The target is a phage protein from Emmerichvirinae, possibly a single domain of it. Its sequence is: MKIKYVNYNYIPVDFHGICLIVPYKFKDGWVAMNDGGTVFAFINRPHSSLGYWLDDKPGFDTETIATVETDIPWCDTIVRVMK

The site is built from the strands and loops running from H47 to P58, together with a second loop from P73 to D76. The binder is an antibody Fv with a heavy chain (HC) and a light chain (LC), numbered sequentially along each chain rather than by an antibody scheme. The starting design is: VH: QVQLTESGPGLVAPSQSLSITCTVSGFSVTDYYMHWVRQPPGKGLEWLVVILTNEKILYNSALKSRLSISKDNSKSQVFLKMNSLQTDDTAMYYCAREGRTTYWGQGTTLTVSS VL: DIELTQSPATLSVTPGDSVSLSCRASQSVYDVLHWYQQKSHESPRLLIKYASESVSGIPSRFSGSGSGTDFTLSINSVETEDFGMYFCQQIHSAPVTFGGGTKLEIK

Here is the predicted structure of the unmutated complex.
């Protein structure tokens, strides 16, 4: 049996009192929750429109992180990955 | 440089259908929300429809039954179709690319008249 | 639907005056509020994005402030090319809506 390790790093993020785990490529990036509770990670600071967060720069990767239930309005949820 | 150019038939008869094309350059239509907005002569702006980057479509509910939007990414084009035209559909029709900064085309005039 | 109410409907000023235009939303749009200028027979021109963010190529005499439901476009020292219609737009939630406009005209 042969093992090939895939080297990846994850970073914990305090998302309004909830610990979320994001890939390291987002270390200088942002996490925000869309309307409906789906949380995404972004490389560049996103902007909000029509219930969604969009990376300010097109063509950069985004990633679905979690689904969250919260009373926080979705427009107020953006946080930095690393402080 | 970001450019948007609308083209359409100009004049159509009542009850017929409209097809307007927005041809773009300087960006990919898959990367931005693409909107259609109209402005009747001497009146304010009325939002019609948007196609989102995930292909979800949101409509002005008053017009939803008559509107469709589509895009062709390989041709850098967005299309508006509107059925059952009436004289009060006479307006300037604009496409717009929404992002951090929103860009508008110059518009194309539609006149609905016998 | 989020209604945007602009006031005043018409604002008559002399070049060199400073003015403020109001836009009020019927419910919070956070900062997702944009300001446009429109001159006769032209497409809308974006002046201010996200309530207060500057737009490249727009003179610095234009500025925006506010959040939530109350927004202001300010023009410091109006110039003759500034006369025309001004609209606010919200894109916080569908349907996208526009204000009725403020006409800025020469006194």

All structures and binding outcomes here are computed, with no measurements behind them. Each candidate is made from and compared with the current lead, initially the starting design.

Would HC L58Y + LC S93Y help or hurt the interaction with the target?

Prediction: Neither, really. In CDR-L3, LC S93 only grazes target L50, whereas the tyrosine lies against target D35 and W74 and hydrogen-bonds to W74. However, HC Y58 in CDR-H2 loosens the leucine's hold on target L50, and LC V96 also loses that residue. Gains and losses may cancel, and neither mutation is kept.

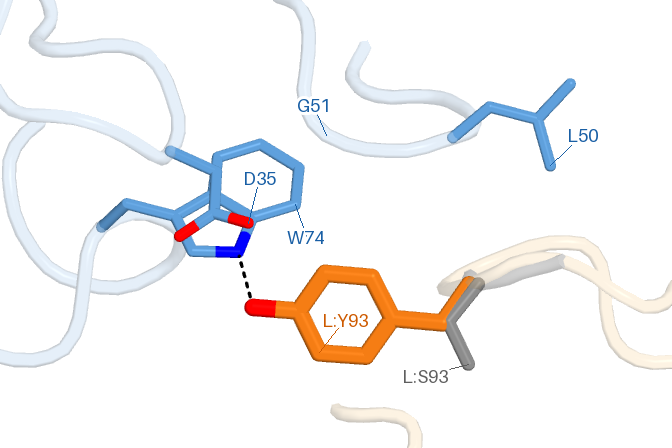
LC S93Y near target D35, L50, G51 and W74, with the old side chain in gray, the new one in orange and target residues in blue. Throughout, dashed lines are the polar contacts of just the one model drawn; the text follows the consensus of the predictions, so the two can differ.

Does HC Y33W sacrifice binding strength?

Prediction: No, strength is about preserved. HC Y33 in CDR-H1 rests on target L50 and L54, and the larger indole extends to S49 and Y52 as well. Nearby, HC Y32 shifts from target P58 to D56. The broader coverage brings no clear advantage, so the current lead stands.

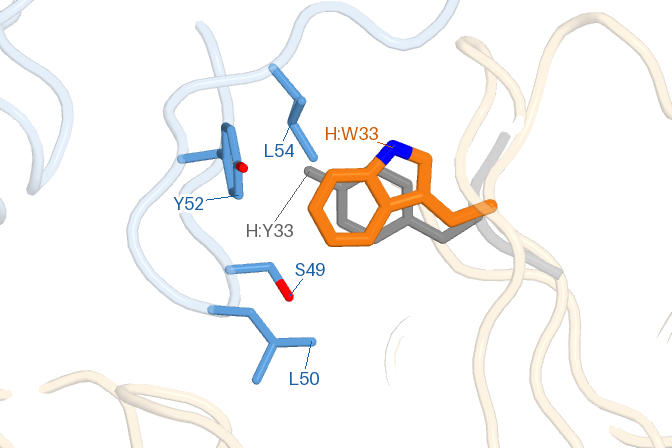
HC Y33W with target S49, L50, Y52 and L54.

Any binding penalty from HC D31L + LC Y30F?

Prediction: None, and no bonus either. HC L31 in CDR-H1 trades the aspartate's contact with target P58 for F60. In CDR-L1, LC F30 spreads over target P73, C75 and D76, where the tyrosine meets only C75. Elsewhere, HC L58 slips off target L50. The contacts seem to be redistributed more than improved, and both mutations are dropped.

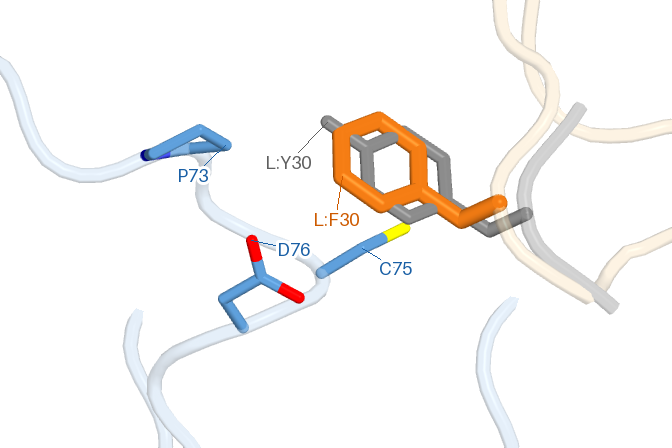
LC Y30F with target P73, C75 and D76.

Would HC Y33W + LC V32D help or hurt binding?

Prediction: Help. HC W33 again covers target S49, L50, Y52 and L54. In CDR-L1, LC V32 hardly reaches target S48, but the aspartate hydrogen-bonds to it, a natural pairing of carboxylate and serine. HC R100 also gains a salt bridge to target D55. Since HC Y33W alone makes little difference, LC D32 probably supplies the gain, though it may need the tryptophan alongside. This candidate becomes the current lead.

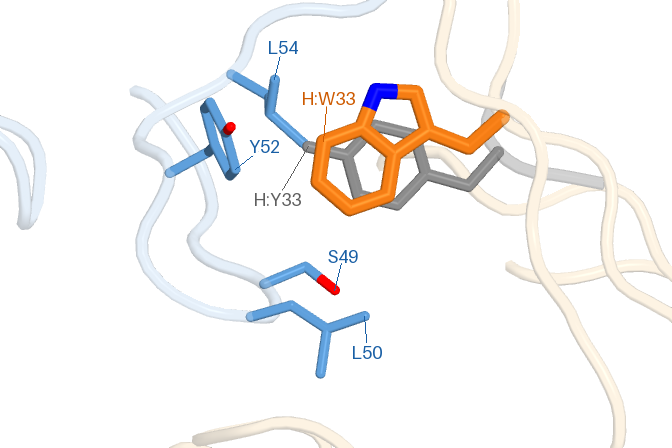
HC Y33W with target S49, L50, Y52 and L54.

Does HC G99A + LC D32V cost binding strength?

Prediction: Yes, strength is sacrificed. In CDR-H3, HC A99 stays as remote from target H47 and D56 as the glycine. Restoring LC V32 removes the hydrogen bond to target S48, and HC R100 loses its salt bridge to target D55. This fits the idea that target S48 favors a polar partner, although the alanine may share the blame. The current lead is unchanged.

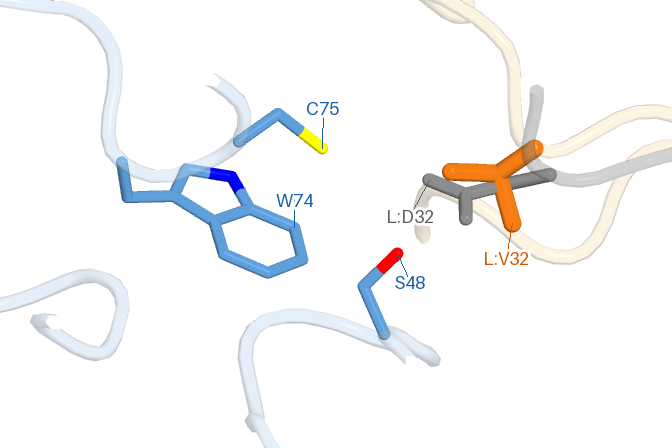
LC D32V with target S48, W74 and C75.

Is there a binding penalty from LC S93M?

Prediction: No, nor any benefit. Like the serine, the methionine only brushes target L50, so its extra hydrophobic length finds little use. Neighboring LC H92 loses a backbone hydrogen bond to target G51 without evident cost. LC S93 stays.

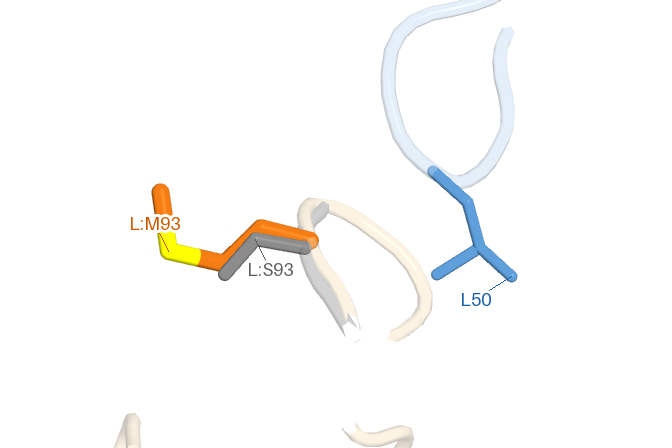
LC S93M beside target L50.

Would HC L52F strengthen or weaken the interaction?

Prediction: Weaken it. Leucine and phenylalanine at this CDR-H2 position both sit against target Y52, so the contacts do not explain the loss. The rigid ring may simply fit less comfortably. HC L52 is retained.

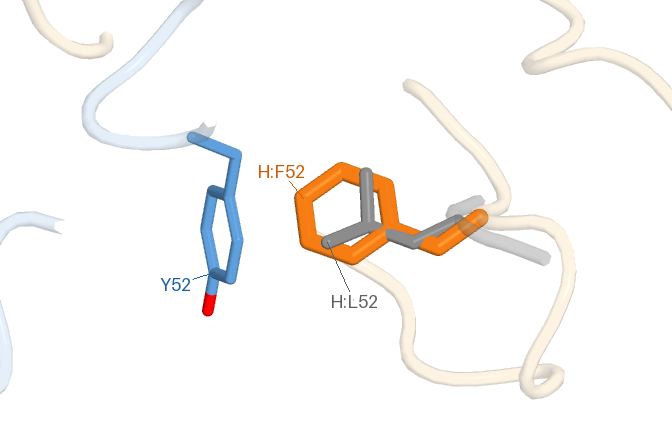
HC L52F beside target Y52.

Does LC D32S + LC Y50N give up binding strength?

Prediction: Yes, it does. LC S32 preserves the hydrogen bond to target S48. In CDR-L2, LC Y50 lies on target H47 and hydrogen-bonds to the S48 backbone, while the shorter asparagine keeps only the H47 contact. LC H92 also loses target G51 and W74, and new salt bridges from HC D31 to target K57 and HC R100 to target D56 fail to compensate. The tyrosine's lost reach is a plausible cause, but the mutations are not tested separately. Neither is kept.

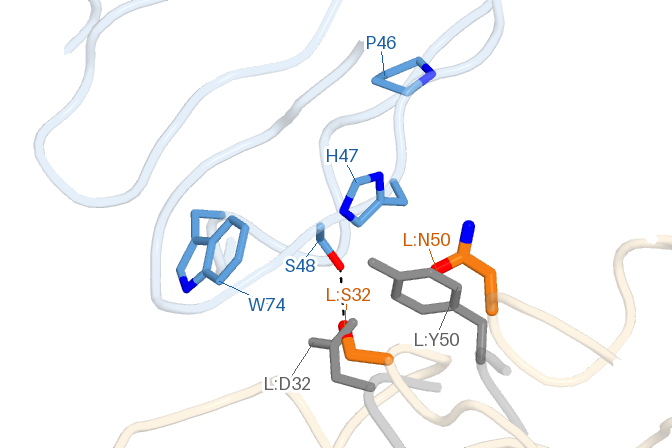
LC Y50N and LC D32S with target P46, H47, S48 and W74.

Any binding penalty from HC G99R?

Prediction: None; it's a bonus. The glycine scarcely meets target H47 and D56. Arginine lies along target H47, L54 and P58, bonds to H47 through its own backbone, and hydrogen-bonds to the backbone of target D55 and K57. Next door, HC R100 moves its salt bridge from target D55 to D56. A long side chain tipped with hydrogen-bond donors appears to fill unused space and satisfy backbone carbonyls in this aspartate-bearing stretch. HC R99 joins the current lead.

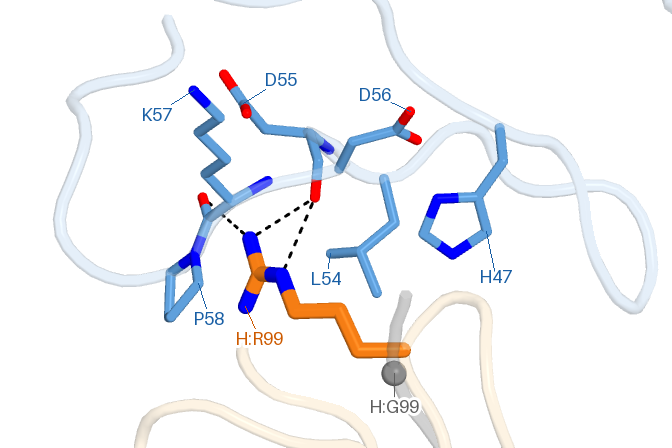
HC G99R with target H47, L54, D55, D56, K57 and P58.

Would LC Y30W + LC H92L help or hurt?

Prediction: Help. LC W30 keeps the tyrosine's contacts with target C75 and D76, extends to P73 and hydrogen-bonds to D76, as an indole NH is well suited to do. In CDR-L3, LC L92 gives up the histidine's contact with target C75 but stays against W74, and its backbone now bonds to target L50 as well as G51. Either mutation could be responsible, and both pass into the current lead.

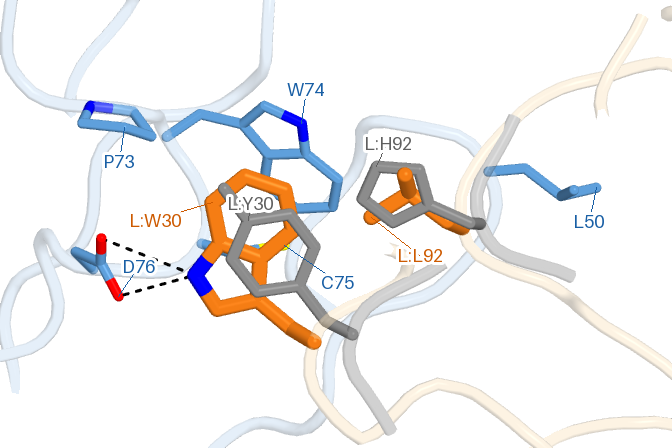
LC H92L and LC Y30W with target L50, P73, W74, C75 and D76.

Does HC L58R + LC L92R sacrifice binding strength?

Prediction: Yes, a great deal. HC R58 replaces the leucine's nonpolar contact with target L50 by a hydrogen bond to its backbone. LC R92 leaves target W74 for C75 and loses the backbone bonds to target L50 and G51, while LC W30 comes away from target P73. Both mutations put charge where leucine meets a hydrophobic side chain, which probably disturbs the fit around target L50. The candidate is discarded.

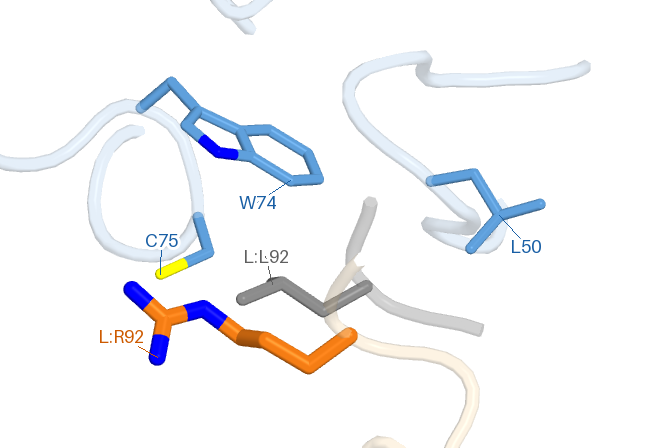
LC L92R with target L50, W74 and C75.

Any penalty from HC L58R on its own?

Prediction: Yes, a penalty. The arginine hydrogen-bonds to the target L50 backbone and to Y52, and also leans on Y52, but it abandons the leucine's packing with L50. The added polar bonds apparently do not repay that loss and the cost of shielding a charge from water. The drop is smaller than for the preceding pair, suggesting that LC L92R does harm too. HC L58 stays.

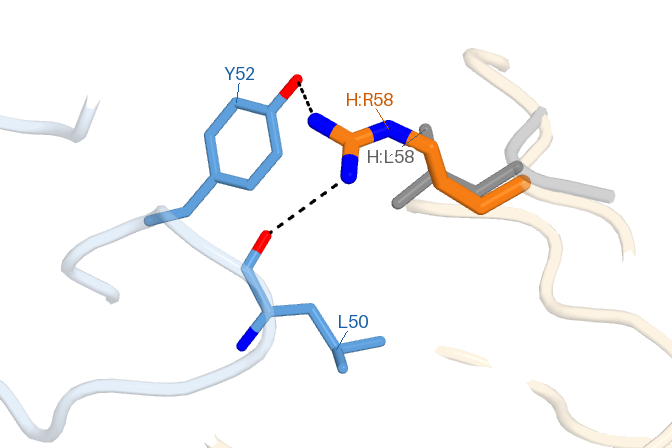
HC L58R with target L50 and Y52.

Would HC R99I + LC L92Y help or hurt the interaction?

Prediction: Hurt, and badly. Short, branched HC I99 only skims target H47, L54 and D55, forfeiting the arginine's packing and hydrogen bonds. LC Y92 contacts target W74 and C75 and hydrogen-bonds to W74, keeping the backbone bond to target L50 but not to G51. Given the earlier gain from HC G99R alone, removing the arginine is the likelier main cause. Neither mutation is adopted.

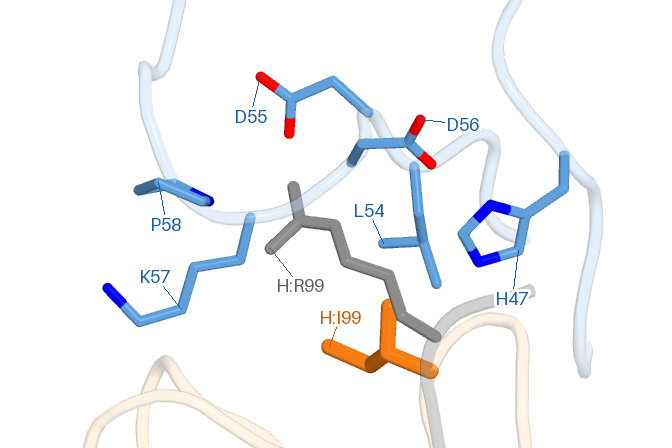
HC R99I with target H47, L54, D55, D56, K57 and P58.

Does HC L52R + LC L92K come at the expense of binding strength?

Prediction: Yes, strength falls. HC R52 loses the leucine's close contact with target Y52, and the hydrogen bond from HC K56 to that residue disappears. LC K92 sits only loosely by target L50, G51 and W74, without the leucine's backbone bonds, and LC W30 loses its packing on target D76. Flexible, charged side chains again seem poor substitutes for leucine, although the blame cannot be divided. The current lead holds.

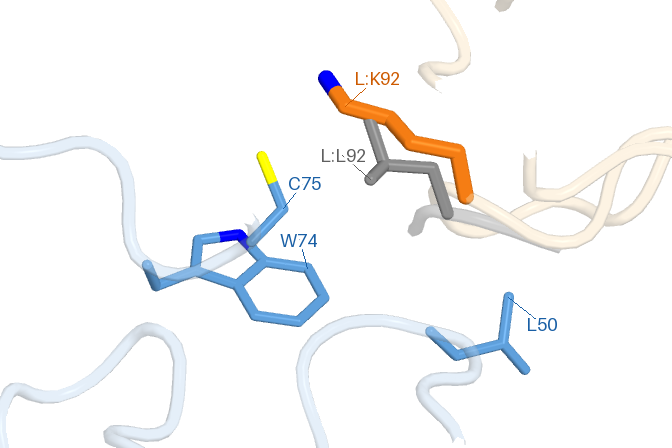
LC L92K with target L50, W74 and C75.

Does LC A94S carry a binding penalty?

Prediction: None, and no bonus either. Alanine and serine at this CDR-L3 position are both on the fringe of target L50, and the hydroxyl finds no target partner. LC D32 settles against target S48 to little effect. LC A94 remains.

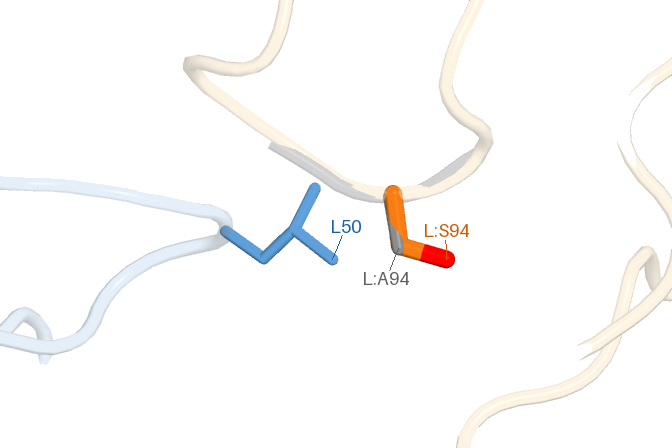
LC A94S beside target L50.

Would HC Y32L + LC Y50D help or hurt binding?

Prediction: Hurt, by a wide margin. HC Y32 in CDR-H1 only grazes target P58, and the leucine makes no lasting contact. LC D50 largely loses the tyrosine's contact with target H47, along with its bond to the S48 backbone. HC R99 also stops packing against target H47 and P58, and HC D31 leaves P58. Losing LC Y50 is the more obvious cause, but HC Y32 might support its neighbors indirectly. Both tyrosines stay.

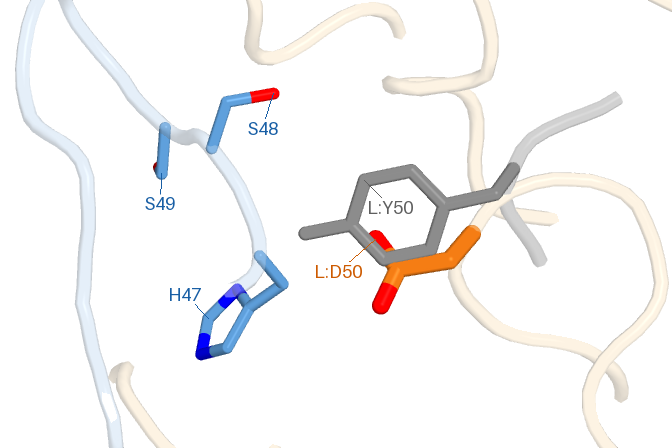
LC Y50D with target H47, S48 and S49.

The best design overall carries HC Y33W + HC G99R + LC Y30W + LC V32D + LC H92L. It is predicted to bind far better than the starting design, with moderate confidence in the modelled interface. Its sequence is: VH: QVQLTESGPGLVAPSQSLSITCTVSGFSVTDYWMHWVRQPPGKGLEWLVVILTNEKILYNSALKSRLSISKDNSKSQVFLKMNSLQTDDTAMYYCARERRTTYWGQGTTLTVSS VL: DIELTQSPATLSVTPGDSVSLSCRASQSVWDDLHWYQQKSHESPRLLIKYASESVSGIPSRFSGSGSGTDFTLSINSVETEDFGMYFCQQILSAPVTFGGGTKLEIK

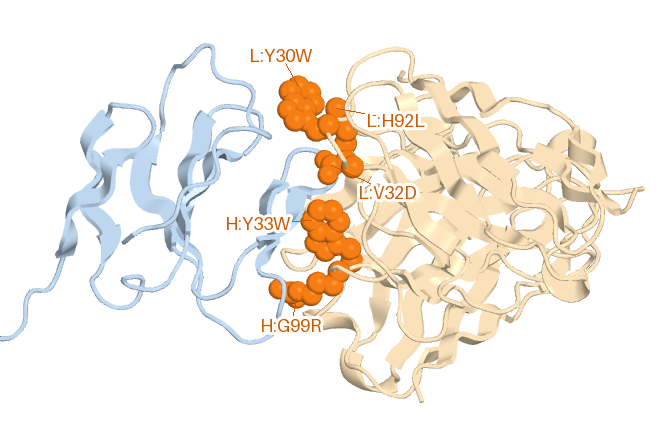
The final complex, with the target in pale blue, the binder in pale orange and side chains that differ from the start as orange spheres.

Against this target, the predictions favor a hydrophobic center with well-placed polar partners around it. Target L50, Y52 and L54 are covered by an aromatic residue at HC 33, leucines at HC 52 and HC 58, and LC V96, while LC I91 and L92 pair backbone to backbone with target L50. The stretch from target L54 to P58 favors the reach and hydrogen-bond donors of arginine at HC 99, with HC R100 bridging to target D56. Target H47 and S48 appear best served by tyrosine at LC 50 and a hydrogen-bonding side chain, here aspartate, at LC 32, and HC E98 bonds to target S49. For the loop from target P73 to D76, the favored combination is tryptophan at LC 30 with leucine at LC 92.

The predictions argue against arginine at HC 58, phenylalanine at HC 52 and shorter side chains in place of HC R99 or LC Y50. Positive charge at HC 52 or LC 92 also looks unfavorable, though that evidence, like the evidence for LC Y50, comes only from paired mutations. The substitutions tried at LC 93 and LC 94 offer little, and extra contacts alone are no guarantee of stronger predicted binding.